# Reshaping a minibinder against a bacterial NTF2 family protein

The target is a bacterial protein of the nuclear transport factor 2 (NTF2) family, or possibly one domain of it.

Target sequence: MLSHEDALALFERRRRAWLAEDLDAYLALWTEDMTFQSPMHAEPLRGRSAFAELVGRSLATTRPVRFDLEHLAVRDDAVLAEWCIAVERRGSGGRIEWRGMSVAEMHEGRIAVWREYWNPAALTGGVG

The site draws on helices, strands and loops, and the starting design, a 75-residue minibinder, meets it mainly with two helices and the loop after the second.

Starting binder sequence: SEALDALIDKVTDQYKERMAKLKAKLDELEDSGADEEDIAEQRAIIQKVRQAYIRFIGMAYFGMLDDDFIEAANQ

The two are predicted to dock like this:
């Protein structure tokens, strides 16, 4: 059974790894057969290897600058979280910031399923 | 990924120019009292263009565009 303290520690480990751009530490938080779904995904992305490629490409273009946990709740093996994320483009320095909510399903202390919900329009940085 | 960064700027500039023209046409239709069907059609075009741009930006930032696409689109 996942405790609130364990869920907070997991999110802190994820936050630190992402902000440090430590891909190995970041990927260790996920199960091998994980799924990831966001508003940009018509179907869930499957597997840690595919996820690693996606994250690696994202980090090559943008620098992570913020990952703040706003609210967190735990139910059995699931974590419900509200967060704020910001990145900066490495070339131009342009910053985008957005907020969202996620459901994380845990297996043996690692993330097996991640679904996140946010408004894709937030990614335009105010471009009408 | 300097190529992707350049593509984001290129697509964003093209989007801004196209959207400004589309919105100006909508303003002209509304000011002239055009048929509601024509106004609705122009709004649908604007929304479609906006959604395509949002999708492009999301795919770009989430590493969902492959290198072949990026190279072709920059040419």
């Amino acid at each position: 059974m996942l405790s609130h303290e364990d869920a907070l520690a997991l999110f802190e480990r994820r936050r630190r790894a992402w902000l440090a751009e430590d891909l190995d530490a970041y990927l260790a938080l996920w199960t091998e057969d994980m799924t990831f779904q966001s508003p940009m995904h018509a179907e869930p992305l499957r597997g840690r290897s595919a996820f690693a490629e996606l994250v690696g490409r994202s980090l090559a273009t943008t620098r992570p600058v913020r990952f703040d946990l706003e609210h967190l709740a735990v139910r059995d093996d699931a974590v419900l979280a509200e967060w704020c994320i910001a990145v900066e483009r490495r070339g131009s320095g342009g910053r985008i910031e957005w907020r969202g909510m996620s459901v994380a399903e845990m297996h043996e202390g690692r993330i097996a399923v991640w679904r996140e919900y946010w408004n894709p329009a937030a990614l335009t940085g105010g471009v009408g | 990924s300097e190529a992707l960064d350049a593509l984001i700027d290129k697509v964003t500039d093209q989007y801004k120019e196209r959207m400004a023209k589309l919105k100006a046409k909508l303003d002209e239709l509304e000011d002239s009292g055009a048929d509601e069907e024509d106004i609705a059609e122009q709004r649908a075009i604007i929304q479609k263009v906006r959604q395509a741009y949002i999708r492009f930006i999301g795919m770009a930032y989430f590493g969902m565009l492959d290198d072949d696409f990026i190279e072709a689109a920059n040419q």

On the target, F36, M40, H41, L54 and W118 form a largely hydrophobic patch. The site also takes in the stretch from R57 to T62, the strand residue R89 with its following loop, and the C-terminal helix and tail from P120 to G128.

Every structure and every verdict on binding here is computed, not measured. Each variant is made from the best design so far, the reference, and compared with it.

## 1. M64L and L65D

Both substitutions lie in the binder loop after helix 2, where M64 rests against target M40 and H41 and L65 just grazes target R57. Predicted binding with this pair worsens, so the starting design remains the reference.

L64 keeps M40 but loses H41, and D65 forms no salt bridge with R57. Contacts shift elsewhere too, with hydrogen bonds lost at target A60 and G128 and gained at T61. Leucine may lack methionine's reach, though the aspartate could share the blame.

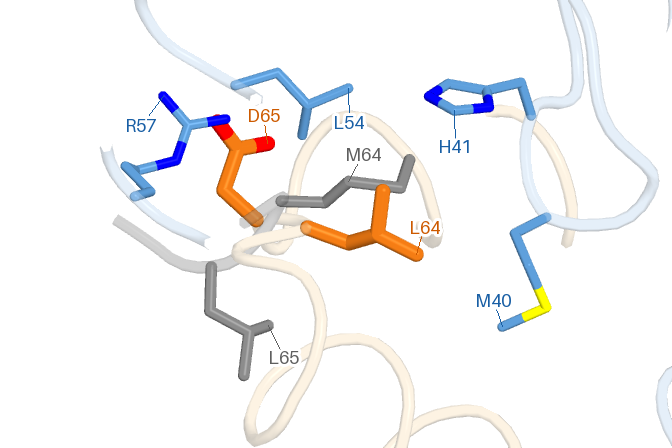
M64L and L65D beside target M40, H41, L54 and R57, with old side chains in gray, new ones in orange and target residues in blue. In every panel, a dashed line is a polar contact in that particular model; a bond that most other predictions lack is treated as absent in the text.

## 2. M64Q

This time the binder methionine lying against target M40 and H41 changes alone. M64Q is evaluated for its effect on binding, and the prediction is unfavorable, so methionine stays.

Q64 only brushes M40, H41 and L54. Glutamine is about as long as methionine, which suggests that length is not enough: a polar amide is probably a poor replacement for the thioether on this surface.

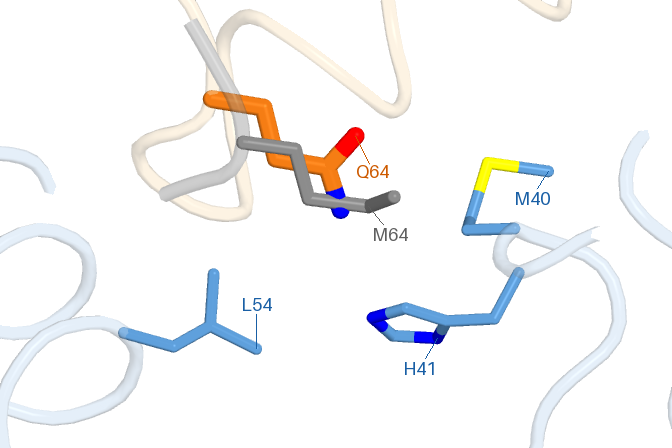
M64Q with target M40, H41 and L54.

## 3. I54Q and M64E

Here we examine I54Q, in binder helix 2 against target P120 and A121, together with M64E, at the contact with target M40 and H41. Predicted binding is diminished, and neither is kept.

Q54 retains its partners and adds T124. E64 hydrogen-bonds to H41 and touches target L54, but gives up M40, while binder I57 shifts from L123 to T124. The new contacts probably fail to repay the cost of taking polar groups out of water, although the two effects cannot be separated.

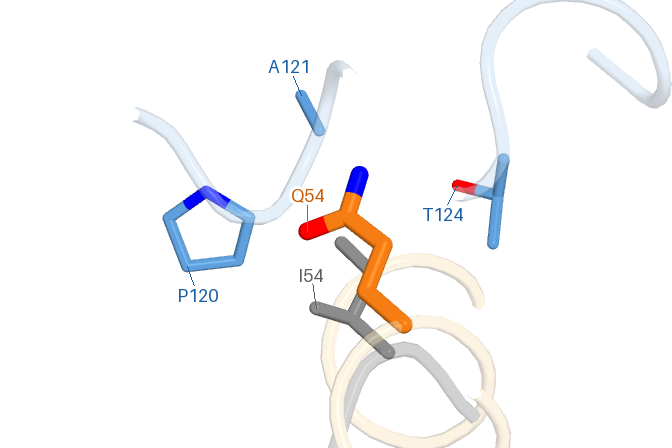
I54Q with target P120, A121 and T124.

## 4. F62M and L65Y

Binder F62, at the end of helix 2, sits against target W98, W118 and L123, while L65 makes only glancing contact with target R57. With F62M and L65Y, the binder is predicted to end up binding better, and this becomes the reference.

M62 keeps W118 and exchanges W98 and L123 for F36, and Y65 lies against R57. Binder I57 and Y61 also pick up T124 and T61, respectively. A flexible methionine may fit the hydrophobic patch better than a rigid ring, and tyrosine offers arginine an aromatic face. Either could account for the gain.

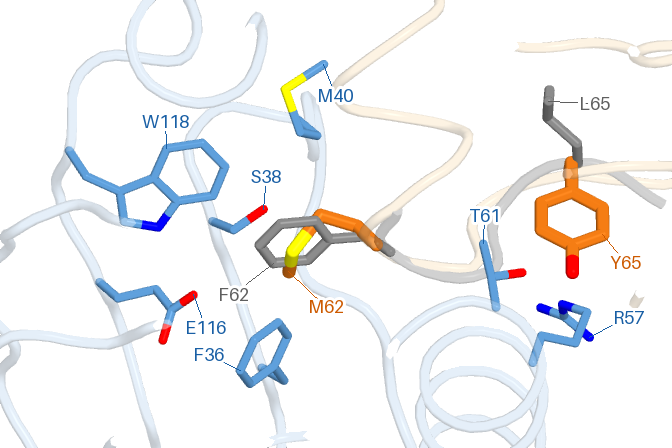
F62M and L65Y among target residues including F36, M40, R57 and W118.

## 5. R55K and M59G

R55 and M59, a turn apart on binder helix 2, both lean on target M40. Substituting lysine and glycine seems to diminish predicted affinity sharply, and the pair is dropped.

Both new residues scarcely reach M40, and the binder also loses the S1 hydrogen bond to A60 and the packing of Y61 on T61 and Y65 on R57. Glycine is the likelier culprit, since it removes a hydrophobic side chain and tends to destabilize helices, but it is not tested alone.

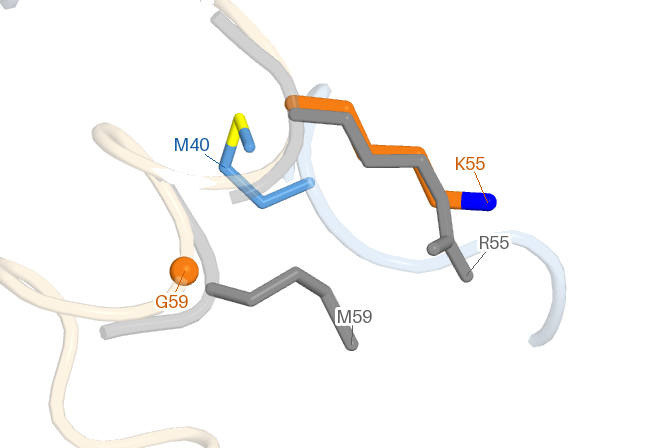
R55K and M59G with target M40.

## 6. R55N

Now binder R55, which contacts target M40, becomes asparagine while M59 stays in place. Modelling R55N suggests better binding to the target, and it joins the reference.

N55 hardly touches M40, but binder M62 now reaches that residue, and binder R50 packs against G128 and hydrogen-bonds to its backbone. The Y61 contact with T61 and the Y65 contact with R57 disappear again, so neither looks essential. The benefit may be indirect, with a shorter side chain letting the helix settle differently.

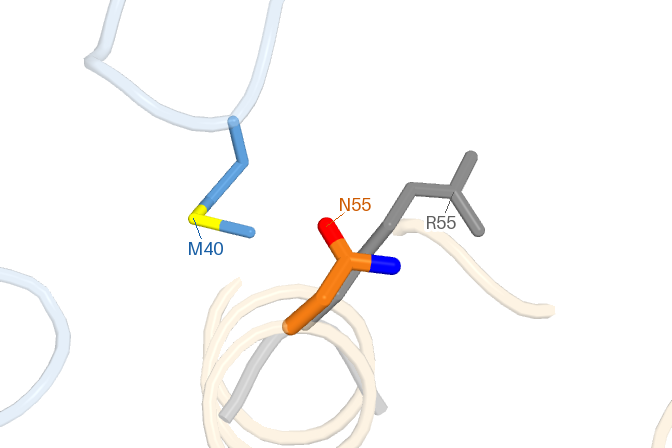
R55N with target M40.

## 7. I54Q and M64Q

Glutamine replaces both binder I54, which covers target P120 and A121, and binder M64, which covers M40 and H41. Predicted binding with these substitutions worsens greatly, and the reference stands.

The variant cannot be placed reliably on the target, so there are no new contacts to read. M64Q is already unfavorable alone in variant 2, and making another hydrophobic contact polar plausibly compounds the damage, though the background also differs.

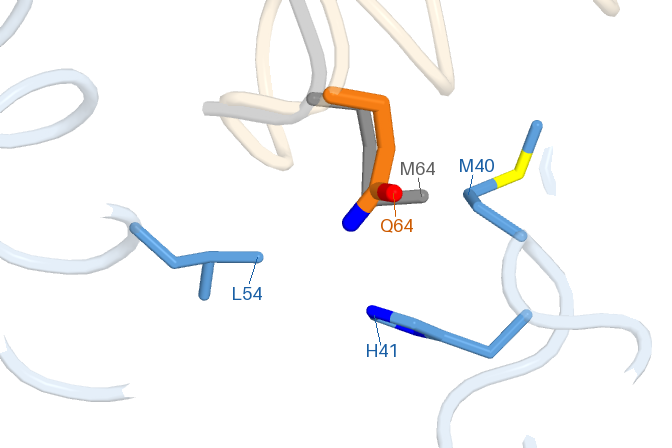
M64Q near target M40, H41 and L54, with the variant laid onto the earlier design's pose.

## 8. M64F and D66E

In the binder loop, M64 contacts target M40 and H41, and D66 lightly brushes target R57. M64F and D66E are evaluated together, and the computed call on binding is strongly unfavorable. Both are discarded.

F64 actually touches more of the target, adding F36 and L54, while E66 finds no lasting partner. Farther off, binder R50 lets go of G128 and S1 loses its hydrogen bond to T61, although Y61 and M62 gain packing. The bulky ring may fit only by shifting the binder, but a contribution from E66 cannot be excluded.

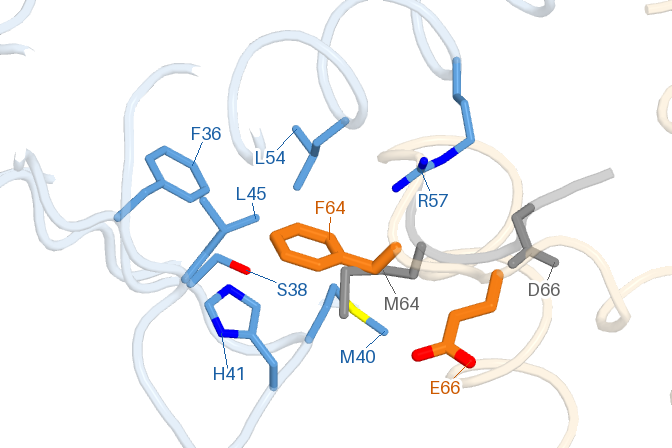
M64F and D66E among target residues including F36, M40, H41, L54 and R57.

## 9. S1L and M62V

Here we examine S1L and M62V. The binder's N-terminal S1 makes backbone hydrogen bonds with target A60 and T61, and M62 nestles among target F36, M40 and W118. Predicted binding is greatly diminished, and the reference is unchanged.

No trustworthy pose emerges. Valine is short, branched at the beta carbon and relatively poor in helices, so it may be unable to fill methionine's place. The part played by S1L is unresolved.

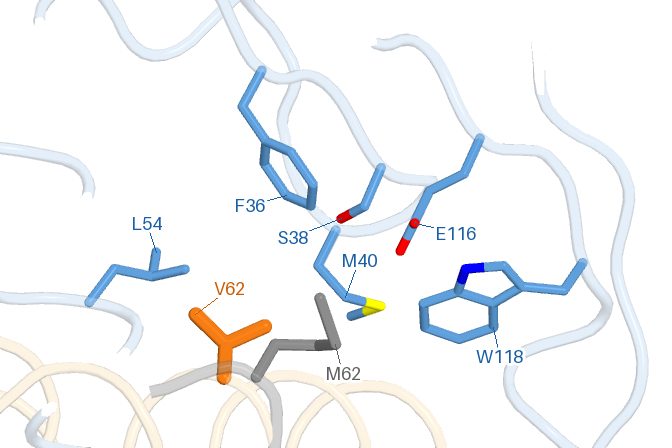
M62V laid onto the earlier design's pose, near target residues including F36, M40 and W118.

## 10. G63S

Binder G63 comes directly after helix 2 and makes a backbone hydrogen bond to target R57. With serine there, the binder is expected to end up binding far worse, so glycine is retained.

The model settles on no dependable arrangement of the complex. Glycines at helix ends often adopt backbone angles that other residues tolerate poorly, so serine may distort the turn between M62 and M64. Alternatively, there may be no room for a side chain.

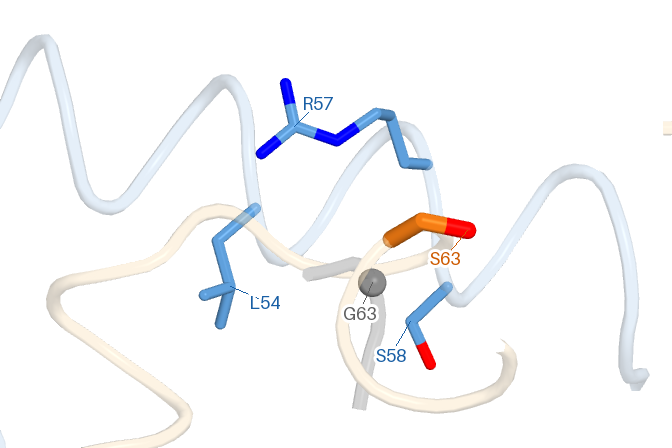
G63S superimposed on the earlier design's pose, with target L54, R57 and S58.

## 11. D5E and Y15H

On binder helix 1, D5 holds target R89 through a salt bridge and a backbone hydrogen bond, while Y15 lies over target V127 and G128 and hydrogen-bonds to the G128 backbone. D5E with Y15H seems to enhance predicted affinity, and both enter the reference.

E5 preserves the links to R89, packs against it as well, and reaches the backbone of G91 with a hydrogen bond, presumably thanks to its extra methylene. H15 keeps the bond to G128 without tyrosine's packing, and binder T12 now meets V127. Binder I8 loses R89 and R50 loses its hydrogen bond to G128, apparently at an affordable cost. This comparison alone cannot divide the credit.

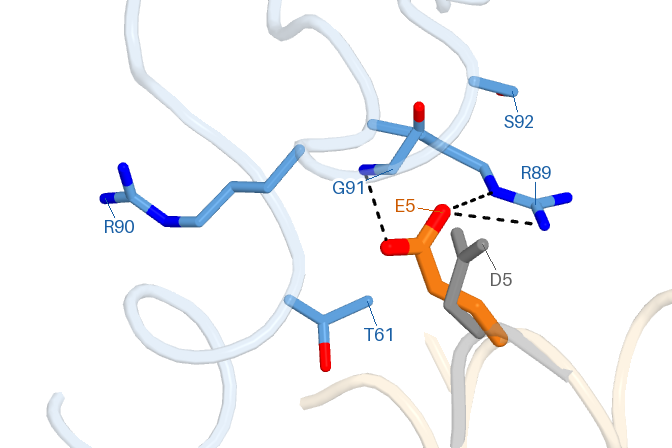
D5E with target T61, R89, R90, G91 and S92.

## 12. E5D and M62F

Two binder positions return to their starting residues: E5, which engages target R89 and G91, and M62, which contacts target F36, M40 and W118. Modelling the pair suggests much poorer binding, so E5 and M62 stay.

D5 keeps the salt bridge but loses G91 and the packing against R89. F62 goes back to W98, W118 and L123, and binder M59 also loses M40, although Y65 regains R57. This is consistent with glutamate and methionine contributing to the earlier gains, without showing how much each matters.

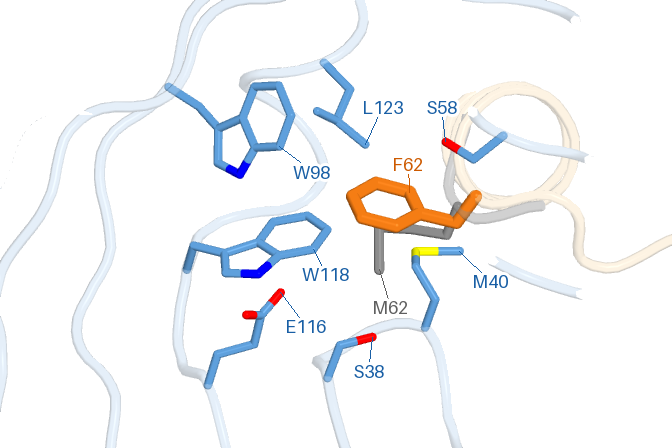
M62F among target residues including M40, W98, W118 and L123.

## 13. M62I

Isoleucine alone now replaces binder M62 at its contact with target F36, M40 and W118. Predicted binding with M62I worsens severely, and methionine is kept.

There is no reliable pose to inspect, but this variant isolates the position. Isoleucine is hydrophobic and similar in size, so shape is the likely issue. The valine and phenylalanine variants fit the same reading, that this spot suits a slender, flexible, unbranched chain.

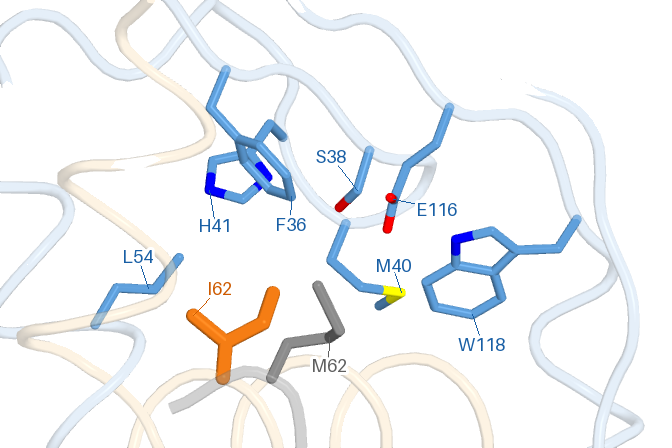
M62I laid onto the earlier design's pose, near target residues including F36, M40, L54 and W118.

## 14. S1Y and Y65Q

Binder S1 makes backbone hydrogen bonds to target A60 and T61, while Y65 only skims target R57. S1Y and Y65Q are evaluated together, and the predicted effect on binding is strongly unfavorable. Neither is carried forward.

The complex is too uncertain for contacts to explain the result. Both variants with a bulky residue at position 1 fare badly, hinting at crowding, but each carries a second substitution.

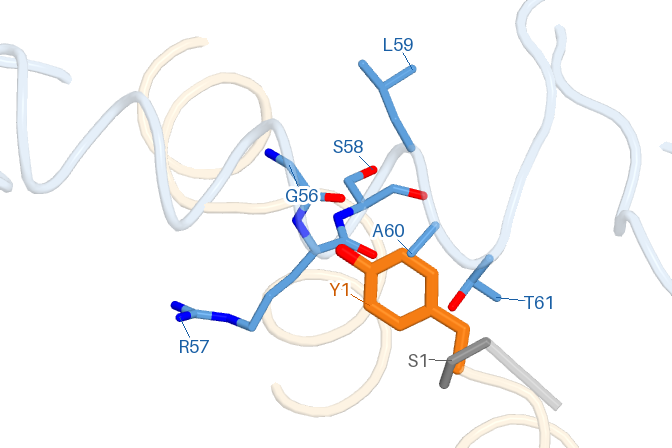
S1Y superimposed on the earlier design's pose, beside target G56 through T61.

## 15. H15Y

Here we examine H15Y, which restores tyrosine where the binder's histidine hydrogen-bonds to the backbone of target G128. Computed binding is diminished, and H15 remains.

Y15 makes that hydrogen bond too and adds packing against V127 and G128, while binder R50 loses its contact with G128. Histidine is therefore preferred in its own right in this background. The smaller ring may leave room for R50, though the contacts do not fully explain the preference.

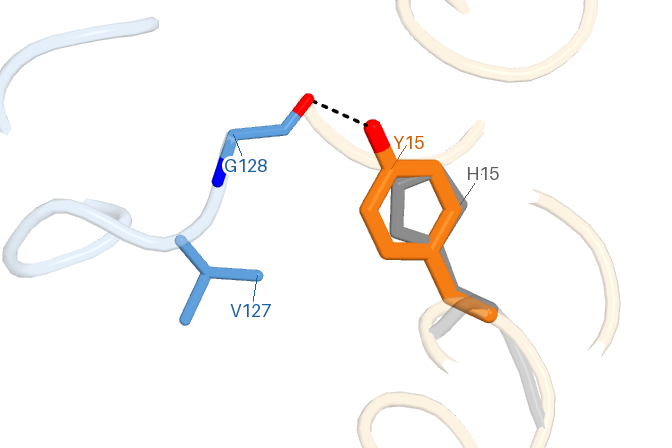
H15Y with target V127 and G128.

## 16. M19R and I57H

M19, on binder helix 1, is at the edge of contact with target G128, and I57, on helix 2, presses against target L123 and T124. As for M19R with I57H, the binder is predicted to end up binding much worse, and the reference holds.

R19 now packs against G128. H57 keeps T124 but trades packing on L123 for a hydrogen bond to its backbone, and binder Y61 loses L123 too. Losing hydrophobic cover on that leucine is a plausible cause, although the arginine may also cost something.

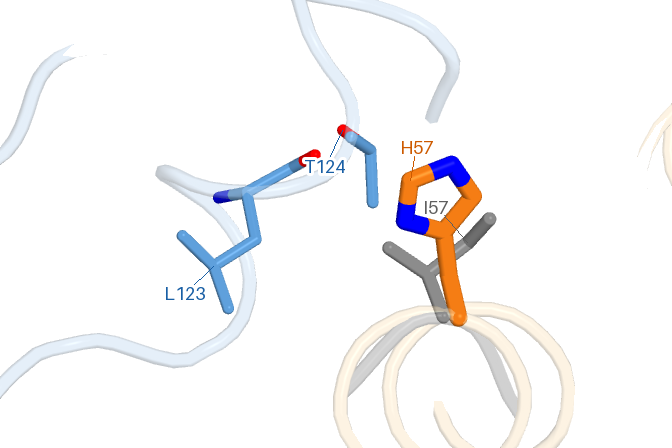
I57H with target L123 and T124.

## What this target wants from a binder

The best design is variant 11, which carries D5E, Y15H, R55N, F62M and L65Y. It is predicted to bind far better than the starting design, and its interface is modelled with confidence.

Final binder sequence: SEALEALIDKVTDQHKERMAKLKAKLDELEDSGADEEDIAEQRAIIQKVRQAYINFIGMAYMGMYDDDFIEAANQ

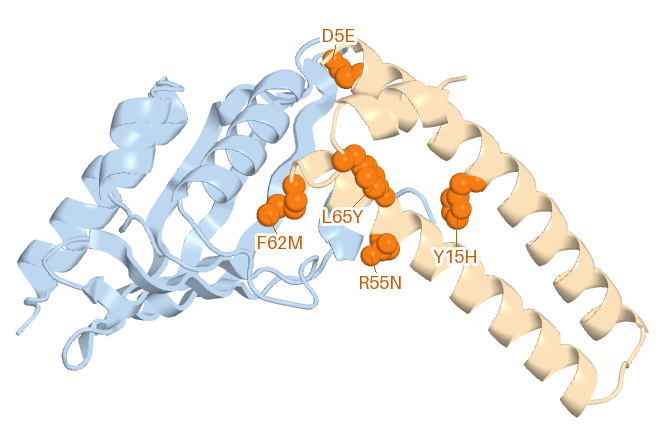
The whole final complex, with the target in pale blue, the binder in pale orange and the side chains that differ from the start as orange spheres.

The predictions favor flexible, unbranched hydrophobic side chains around target M40. Binder M59, M62 and M64 all touch it, with M62 also reaching F36 and W118, and M64 reaching H41. Glycine is preferred over serine at binder position 63. Along helix 2, binder Y53, I54 and I57 supply nonpolar packing against the target's C-terminal region, and Y61 spans target T62, R89, I96 and L123, though these two tyrosines are never varied.

Among the polar contacts, the favored design meets target R89 with binder E5 and D9, and the G128 backbone with H15. Asparagine is preferred over arginine at binder position 55 despite making little contact. S1 and Y65 are retained, but their individual value is uncertain.

The predictions argue most directly against beta branching at binder position 62, serine at 63 and a polar amide at 64. Paired substitutions also caution against phenylalanine at 62 or 64, polar residues at 54 or 57, glycine at 59 and bulk at position 1. A side chain that touches more of the target can still accompany poorer predicted binding, so each substitution is best judged across the whole interface.